The target is an antibiotic biosynthesis monooxygenase from Hyphomicrobiales.

Target sequence: MIVSLIATLMAHPETREELFRLLVDQVGPTRAEHGCIDYNLHIDASDPCVFVFYENWESQADLDAHMKMPHLEPLLSQIDRLLAKPIEMWRLQPAELAATG

Starting nanobody, numbered sequentially along the chain: DVQLVESGGGLVQPGGSLRLSCAASGFTFSSYWHGWFRQAPGKEREFIGTISKRANIKWYAVSEKGRFTISRDNSKNTLYLQMNSLRPEDTAVYYCARIPDIFNEDAVDYWGQGTLVTVSS

This is the structural model for those sequences.
Amino acid sequence: MIVSLIATLMAHPETREELFRLLVDQVGPTRAEHGCIDYNLHIDASDPCVFVFYENWESQADLDAHMKMPHLEPLLSQIDRLLAKPIEMWRLQPAELAATG
Amino acid sequence: DVQLVESGGGLVQPGGSLRLSCAASGFTFSSYWHGWFRQAPGKEREFIGTISKRANIKWYAVSEKGRFTISRDNSKNTLYLQMNSLRPEDTAVYYCARIPDIFNEDAVDYWGQGTLVTVSS
């Protein structure tokens, strides 16, 4: 039902400011999308080149639609140059369910 | 014909490692997302991870955080799953999957036959 995830992006030192601006620009449009519950951008407390989104979506279909939105194109068209490594996304589940299963 | 053939499964002790391979043929491997799933006896098929066409985006289930790494080699038409720190609960049949566009486990359009991984002392 609800889809929870963390997305981690790591910039090169020389691309860090450019990546940060592009990520900040995504927050407003993404929060306006159908099914977006939370879309929260963080900077790693120890490494200023590491950015983390915490996201909640009402359904997998809403998340899939987000991944195709035109407003992501300024970021996605440059992502290989901006990132030091692949984007890693982690699908979350409630910890109490894992403990009882 | 589209084929996905998993290999590298077997018996391994707890704490051990295995590397699974999935050899693809009959289609343009680089034009698809791919993923790994598993099914333990008596359980539903479980998402492990997926990887984009150019390997620039990777998705993982949090339960395998830090233990499993998905990768691909488009020049060899091969998908990989590196599994470390294996536990008895990782015992399952592991499946390679083809995904036409983006991550969506309901959008898998082709499944491999699976390879059995048994983690036991």

All structures and binding effects described here are computed, and none has been tested by experiment.

After W33P, K58L and D101E, the binder is predicted to hold the target more tightly than the starting design does. In CDR2, Leu58 keeps the lysine's backbone hydrogen bonds to target strand residues Ile87 and Met89 and its packing on target Pro86, and adds contact with target Glu88. In CDR3, Glu101 loses the aspartate's salt bridge to target Lys68 and lies near the like-charged target Asp64, while binder Phe103 gains contact with target Met67 and Met89. Binder position 33 makes no steady contact in either form. Added packing may explain the gain, though no mutation is isolated. This candidate becomes the incumbent.

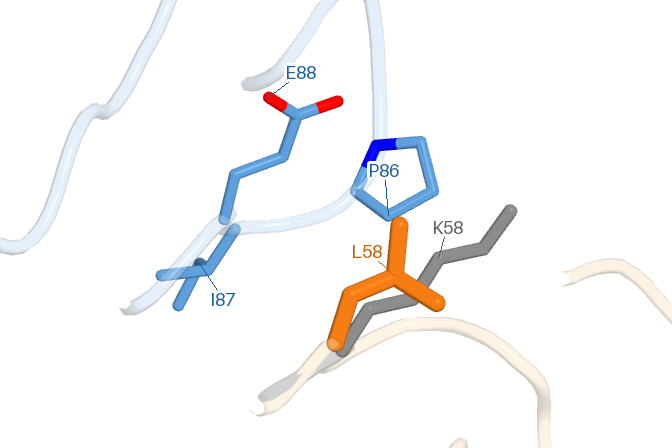
K58L beside target Pro86, Ile87 and Glu88, with the old side chain in gray, the new one in orange and target residues in blue. Dashes in these pictures mark polar contacts in a single prediction; some don't hold up in repeat predictions, and the text doesn't count them.

The modeled grip of the A55L, N56S and F103S variant is far looser than before. It cannot be placed reliably on the target, so its contacts are unknown. In the incumbent, Phe103 rests on target Leu63, Met67 and Met89, Asn56 bonds to the backbone of target Ile87, and Ala55 grazes target Pro86. A small, polar serine probably covers the hydrophobic patch under Phe103 poorly.

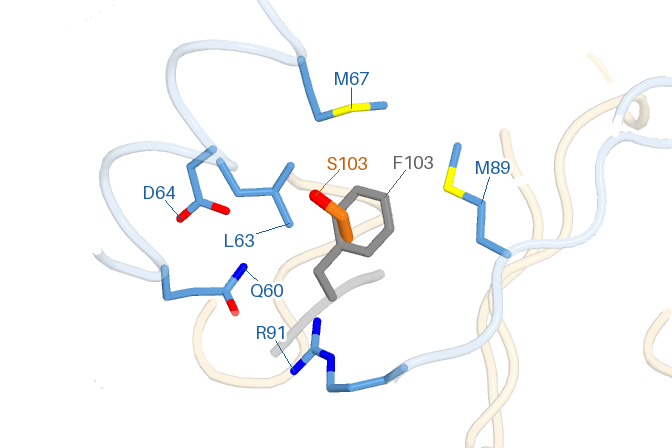
F103S among target Gln60, Leu63, Asp64, Met67, Met89 and Arg91.

With A55G and F103Q, the modeled complex seems much more loosely bound. Binder Gly55 brushes target Pro86 as alanine did, but Gln103 only skims target Asp64 and Met67, giving up the ring's packing on the patch. Binder Asn56 gains a hydrogen bond to target Asp80, which apparently cannot offset the loss of nonpolar contact.

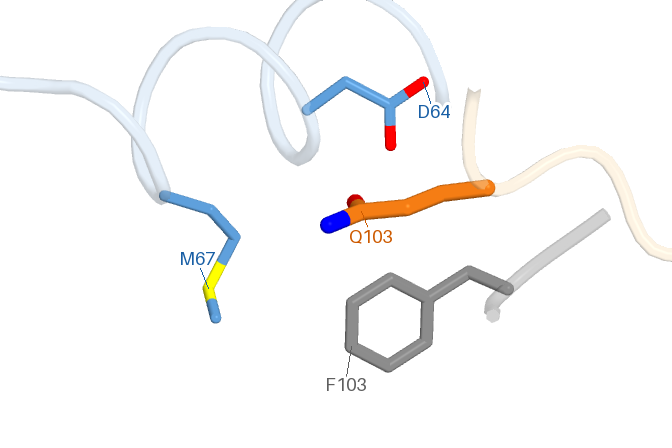
F103Q near target Asp64 and Met67, with the old binder superimposed on the new pose.

With L58I and F103A in place, the binder is predicted to underperform the incumbent by a wide margin. No dependable bound structure emerges. Alanine is probably too short to replace Phe103 on the patch, and isoleucine may fit target Pro86 and Glu88 less well than Leu58 does, but neither idea can be checked against contacts.

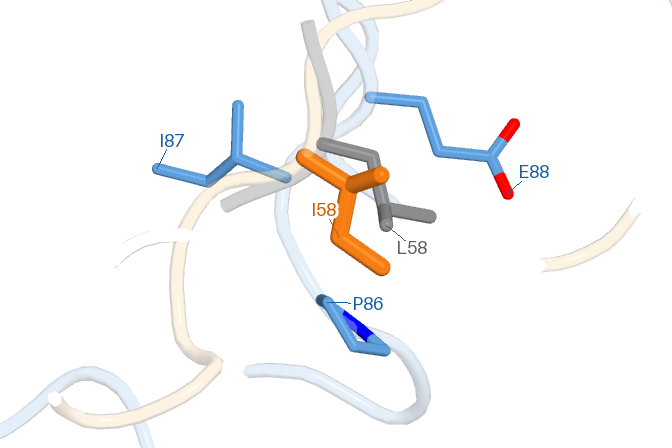
L58I beside target Pro86, Ile87 and Glu88.

Binding is next evaluated for I57F and F103G, which together hurt it in the model. Binder Phe57 lies against target Ile87 and Met89 just as isoleucine did. Gly103 exchanges side-chain packing for backbone hydrogen bonds to target Gln60 and Arg91, and binder Asn56 bonds to target Asp80. The uncovered patch is the likeliest cost, perhaps softened by the new bonds.

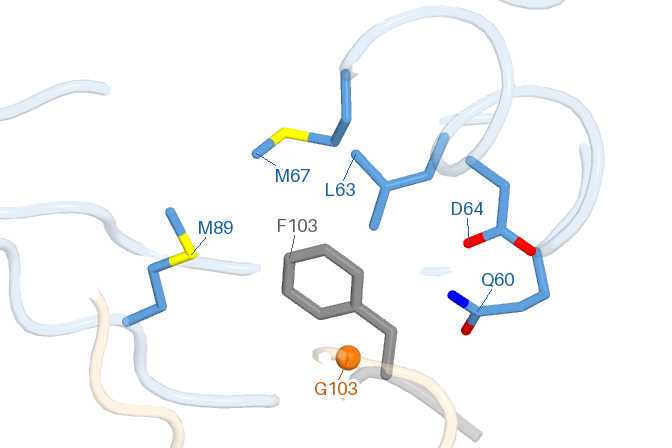
F103G among target Gln60, Leu63, Asp64, Met67 and Met89.

After A55N and L58K, the binder is expected to hold the target more loosely than the incumbent does. Binder Asn55, like alanine, hardly meets target Pro86. Restoring Lys58 preserves the backbone pairing but removes the packing on target Glu88, and no salt bridge to that glutamate takes its place. This suggests that nonpolar contact serves the position better than positive charge.

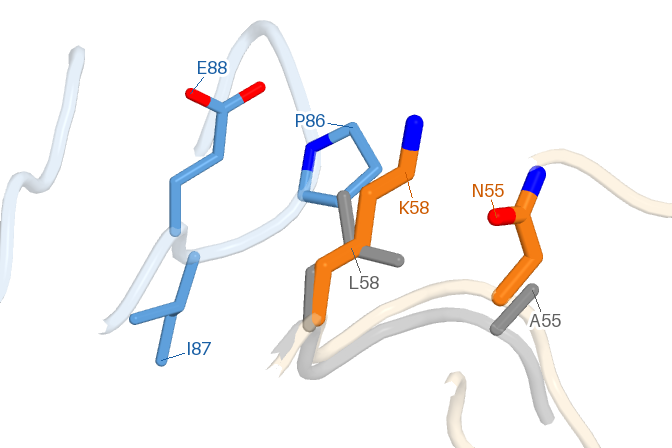
L58K and A55N beside target Pro86, Ile87 and Glu88.

The L58I and F103I variant's predicted grip is much looser than the incumbent's. Binder Ile58 loses target Glu88, which binder Tyr60 now contacts. Ile103 makes a backbone hydrogen bond to target Gln60 and retains target Leu63, but reaches neither methionine of the patch. Both replacements are hydrophobic, so shape seems to matter: isoleucine branches next to the backbone and places its bulk differently.

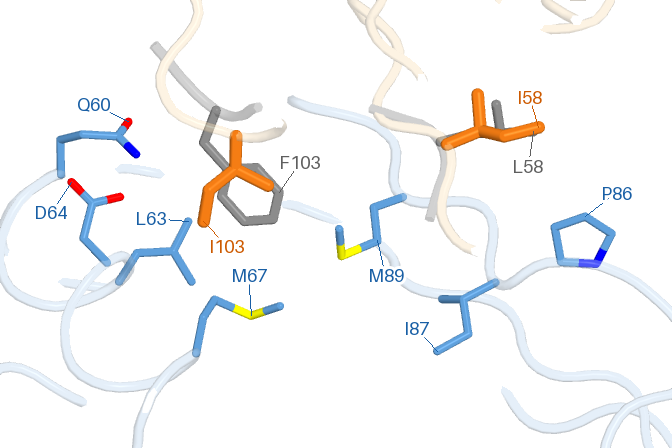
L58I and F103I with target residues including Leu63, Met67, Pro86 and Met89.

With L58V and F103G, the computed complex seems more loosely bound. Binder Val58 keeps target Pro86 and the backbone pairing but misses target Glu88, while Gly103 has only a glancing contact with target Arg91. Binder Trp59 and Tyr60 pick up target Leu63 and Glu88, respectively, which may partly compensate for the two smaller residues.

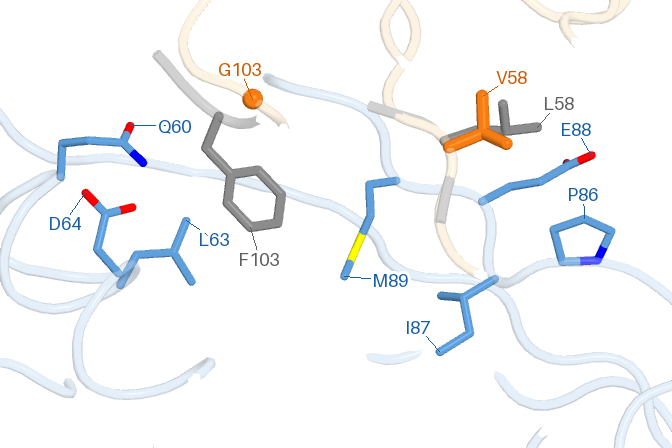
L58V and F103G with target residues including Leu63, Pro86, Glu88 and Met89.

With K53E and F103L in place, the binder is predicted to outperform the incumbent. Leu103 covers target Leu63, Met67 and Met89 as the ring did and adds a backbone hydrogen bond to target Gln60, so the patch does not appear to need an aromatic group. Binder Asn56 bonds to target Asp80, and binder Ile57 and Trp59 gain packing on target Ile79 and Trp90, respectively. Binder position 53 has no steady contact before or after, leaving its contribution unclear. Both mutations are carried forward.

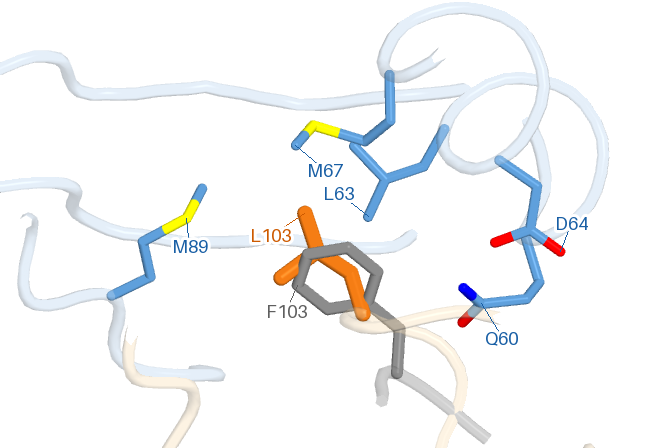
F103L among target Gln60, Leu63, Asp64, Met67 and Met89.

Evaluated together, E101D and N104D hurt predicted binding. In the current incumbent, Glu101 forms a salt bridge with target Lys68, and Asn104 sits against target Gln60 and Asp64, hydrogen-bonding to the latter. The two aspartates lose these interactions and both lie near target Asp64, where repulsion is likely. Some CDR2 packing on target Ile79 and Trp90 also disappears.

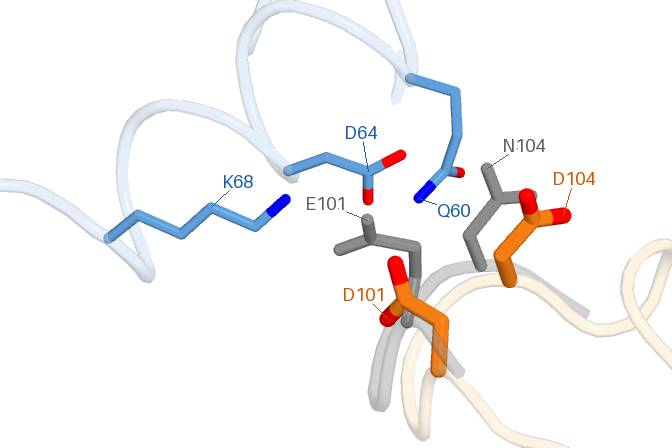
N104D and E101D near target Gln60, Asp64 and Lys68.

After L103S and N104D, the modeled binder holds the target far more loosely than the incumbent does. Ser103 hydrogen-bonds to target Asp64 and, through its backbone, to target Gln60 and Arg91, but leaves the hydrophobic patch. Binder Asp104 replaces a hydrogen bond to target Asp64 with a like charge, and the same CDR2 packing is lost again. Extra polar bonds seem a poor exchange for burying leucine.

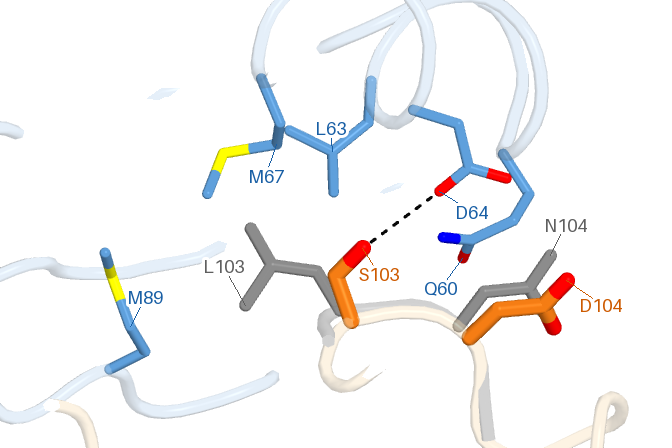
L103S and N104D among target Gln60, Leu63, Asp64, Met67 and Met89.

The N56S and E105R variant's computed grip is far looser than before. Binder Ser56 keeps its backbone bond to target Ile87 and its packing on target Ile79, but loses the hydrogen bond to target Asp80. Binder Glu105 had a salt bridge with target Arg91, whereas Arg105 finds no stable partner and may be repelled. Packing around binder Ile57 and Trp59 also shifts, so the loss could have several sources.

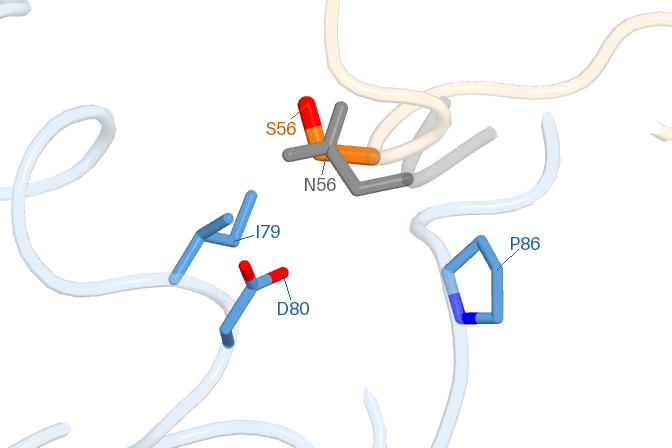
N56S near target Ile79, Asp80 and Pro86.

With L58Y and N104L, the predicted complex seems much more loosely bound. Binder Tyr58 has the same partners as leucine, including target Pro86 and Glu88. Leu104 still touches target Asp64, but its side chain cannot hydrogen-bond, and it loses target Gln60. Covering a carboxylate with a nonpolar group is plausibly costly, though the contacts leave any penalty from tyrosine unexplained.

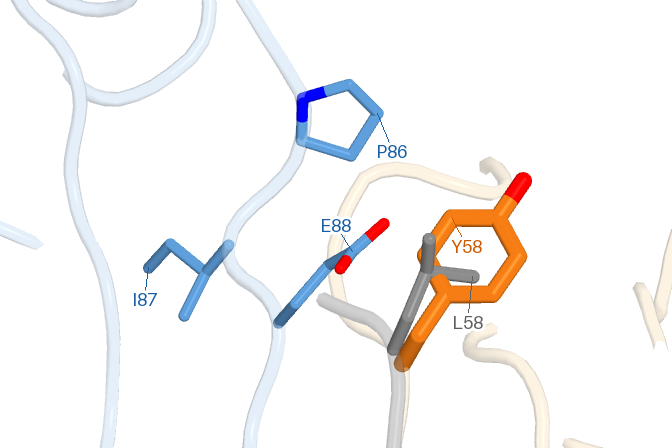
L58Y beside target Pro86, Ile87 and Glu88.

With L58I, E101D and L103A in place, the binder underperforms the incumbent in the model. Each mutation removes something: Ile58 loses packing on target Glu88, Asp101 loses the salt bridge to target Lys68, and Ala103 leaves the patch, making only backbone bonds to target Gln60 and Arg91. Reduced reach is a reasonable explanation at all three binder positions, but their shares cannot be separated.

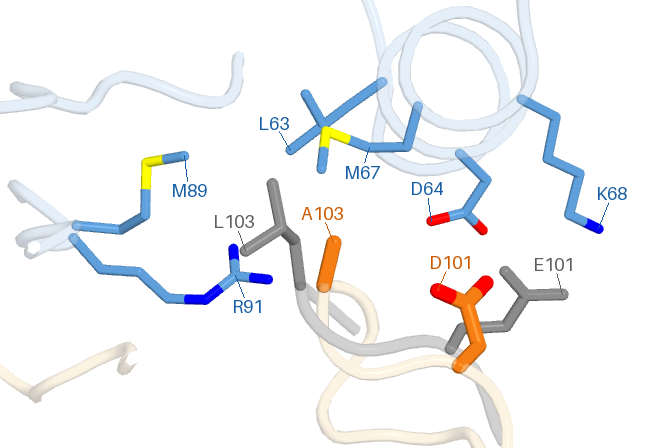
L103A and E101D among target Leu63, Asp64, Met67, Lys68, Met89 and Arg91.

Binding is then evaluated for P100E and I102L, which are predicted to help it. Neither new CDR3 residue contacts the target steadily; previously Pro100 did not either, and Ile102 only brushed target Met67. Binder Ile57 gains packing on target Met89, but the contacts otherwise offer little explanation. Removing proline might let the loop settle more favorably. This candidate becomes the incumbent.

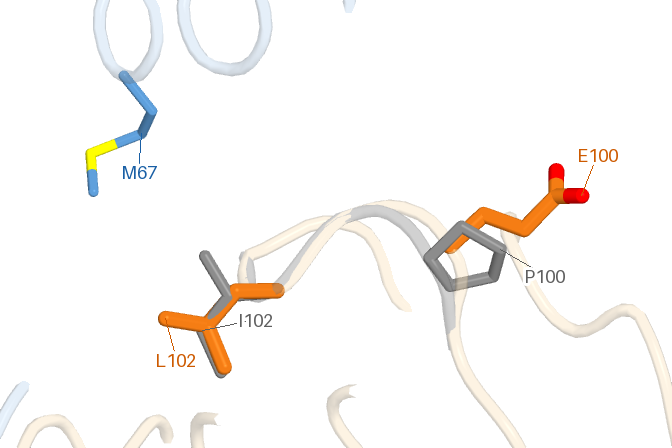
I102L and P100E with target Met67.

After N56M, L58M and W59Y, the binder is expected to hold the target about as tightly as the incumbent does. Binder Met56 trades the hydrogen bond to target Asp80 for packing against that residue, and Met58 matches leucine, which now packs only on target Pro86. Binder Tyr59 keeps target Met89 and Arg91 but loses target Leu5. The backbone pairing survives, and flexible methionines appear to be tolerated along it. The incumbent is retained.

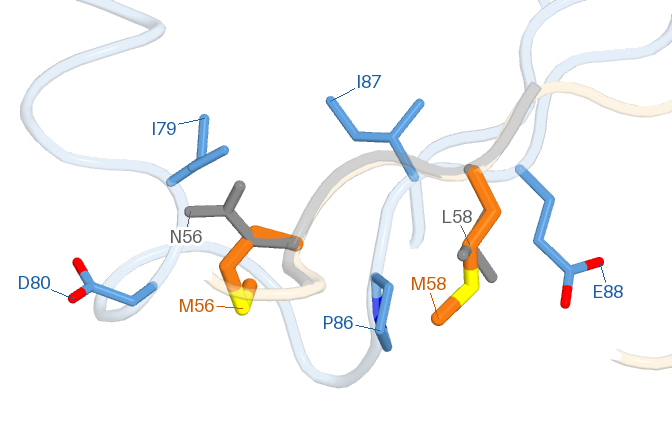
N56M and L58M near target Ile79, Asp80, Pro86, Ile87 and Glu88.

The R54K and A55G variant's predicted grip is neither appreciably tighter nor looser than before. Binder Lys54 loses the arginine's salt bridge to target Asp80, while Gly55 remains in marginal contact with target Pro86. That bridge seems to contribute little, perhaps because binder Asn56 also engages the aspartate. Neither mutation is kept.

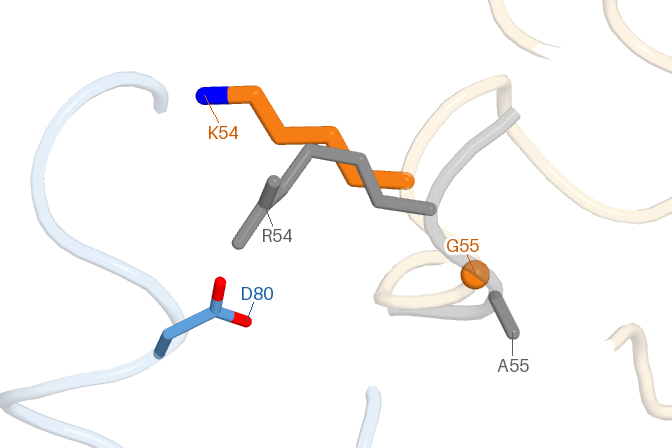
R54K and A55G with target Asp80.

With N56H and L58S, the modeled complex seems far more loosely bound. Binder His56 stays against target Ile79 but loses the bond to target Asp80, without the replacement packing that methionine supplied. Binder Ser58 loses target Pro86, and binder Ile57 loses target Ile79. The backbone hydrogen bonds at both mutated positions persist, suggesting that strand pairing needs side-chain support.

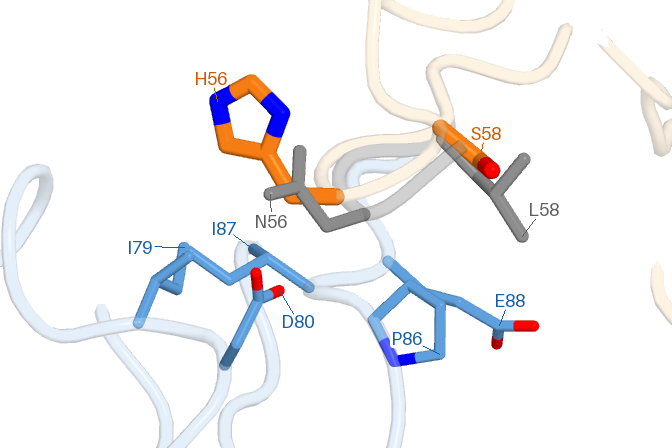
N56H and L58S near target Ile79, Asp80, Pro86, Ile87 and Glu88.

With L58Y and N104K in place, the binder is predicted to fall far short of the incumbent. Binder Tyr58 keeps target Pro86 and adds target Glu88. Lys104, despite its complementary charge, only skims target Asp64 and Gln60 and loses the asparagine's hydrogen bond. A close polar fit may matter more here than charge, although both candidates carrying Tyr58 also replace Asn104, so the tyrosine could share responsibility.

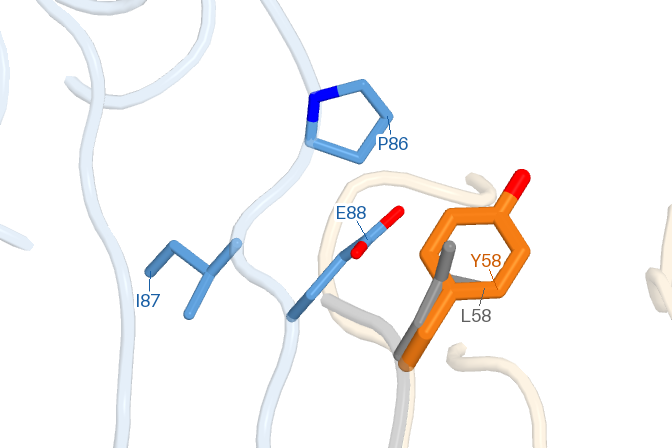
L58Y next to target Pro86, Ile87 and Glu88.

The best design overall is the incumbent established by P100E and I102L, which also carries W33P, K53E, K58L, D101E and F103L. Its interface is modeled with confidence, and it is predicted to bind far better than the starting nanobody.

Final sequence: DVQLVESGGGLVQPGGSLRLSCAASGFTFSSYPHGWFRQAPGKEREFIGTISERANILWYAVSEKGRFTISRDNSKNTLYLQMNSLRPEDTAVYYCARIEELLNEDAVDYWGQGTLVTVSS

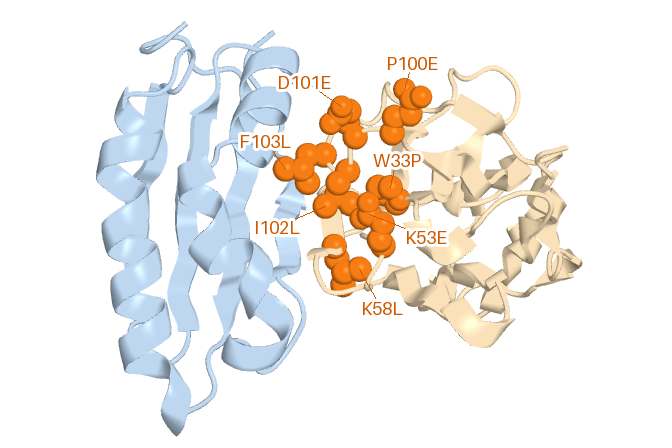
The final complex, with the target in pale blue, the binder in pale orange and side chains that differ from the start as orange spheres.

For this target, the predictions favor a binder whose positions 56, 58 and 60 pair through the backbone with target Ile87, Met89 and Arg91. Hydrophobic binder residues Ile57 and Trp59 support that pairing, and framework residues Tyr60, Val62 and Lys65 lie against target Trp90. Binder position 58 favors leucine and tolerates methionine, while position 56 favors a side chain that engages target Asp80, as asparagine and methionine do.

In CDR3, the predictions favor leucine or phenylalanine at 103 to span target Leu63, Met67 and Met89, a neutral hydrogen-bonding asparagine at 104 facing target Asp64, and glutamates at 101 and 105 to reach target Lys68 and Arg91. They disfavor candidates with small, polar or beta-branched residues at binder positions 58 and 103, lysine or tyrosine at 58, serine or histidine at 56, a charge or leucine at 104, or a reversed charge at 105. Because every candidate combines mutations, these preferences are inferred from the combinations.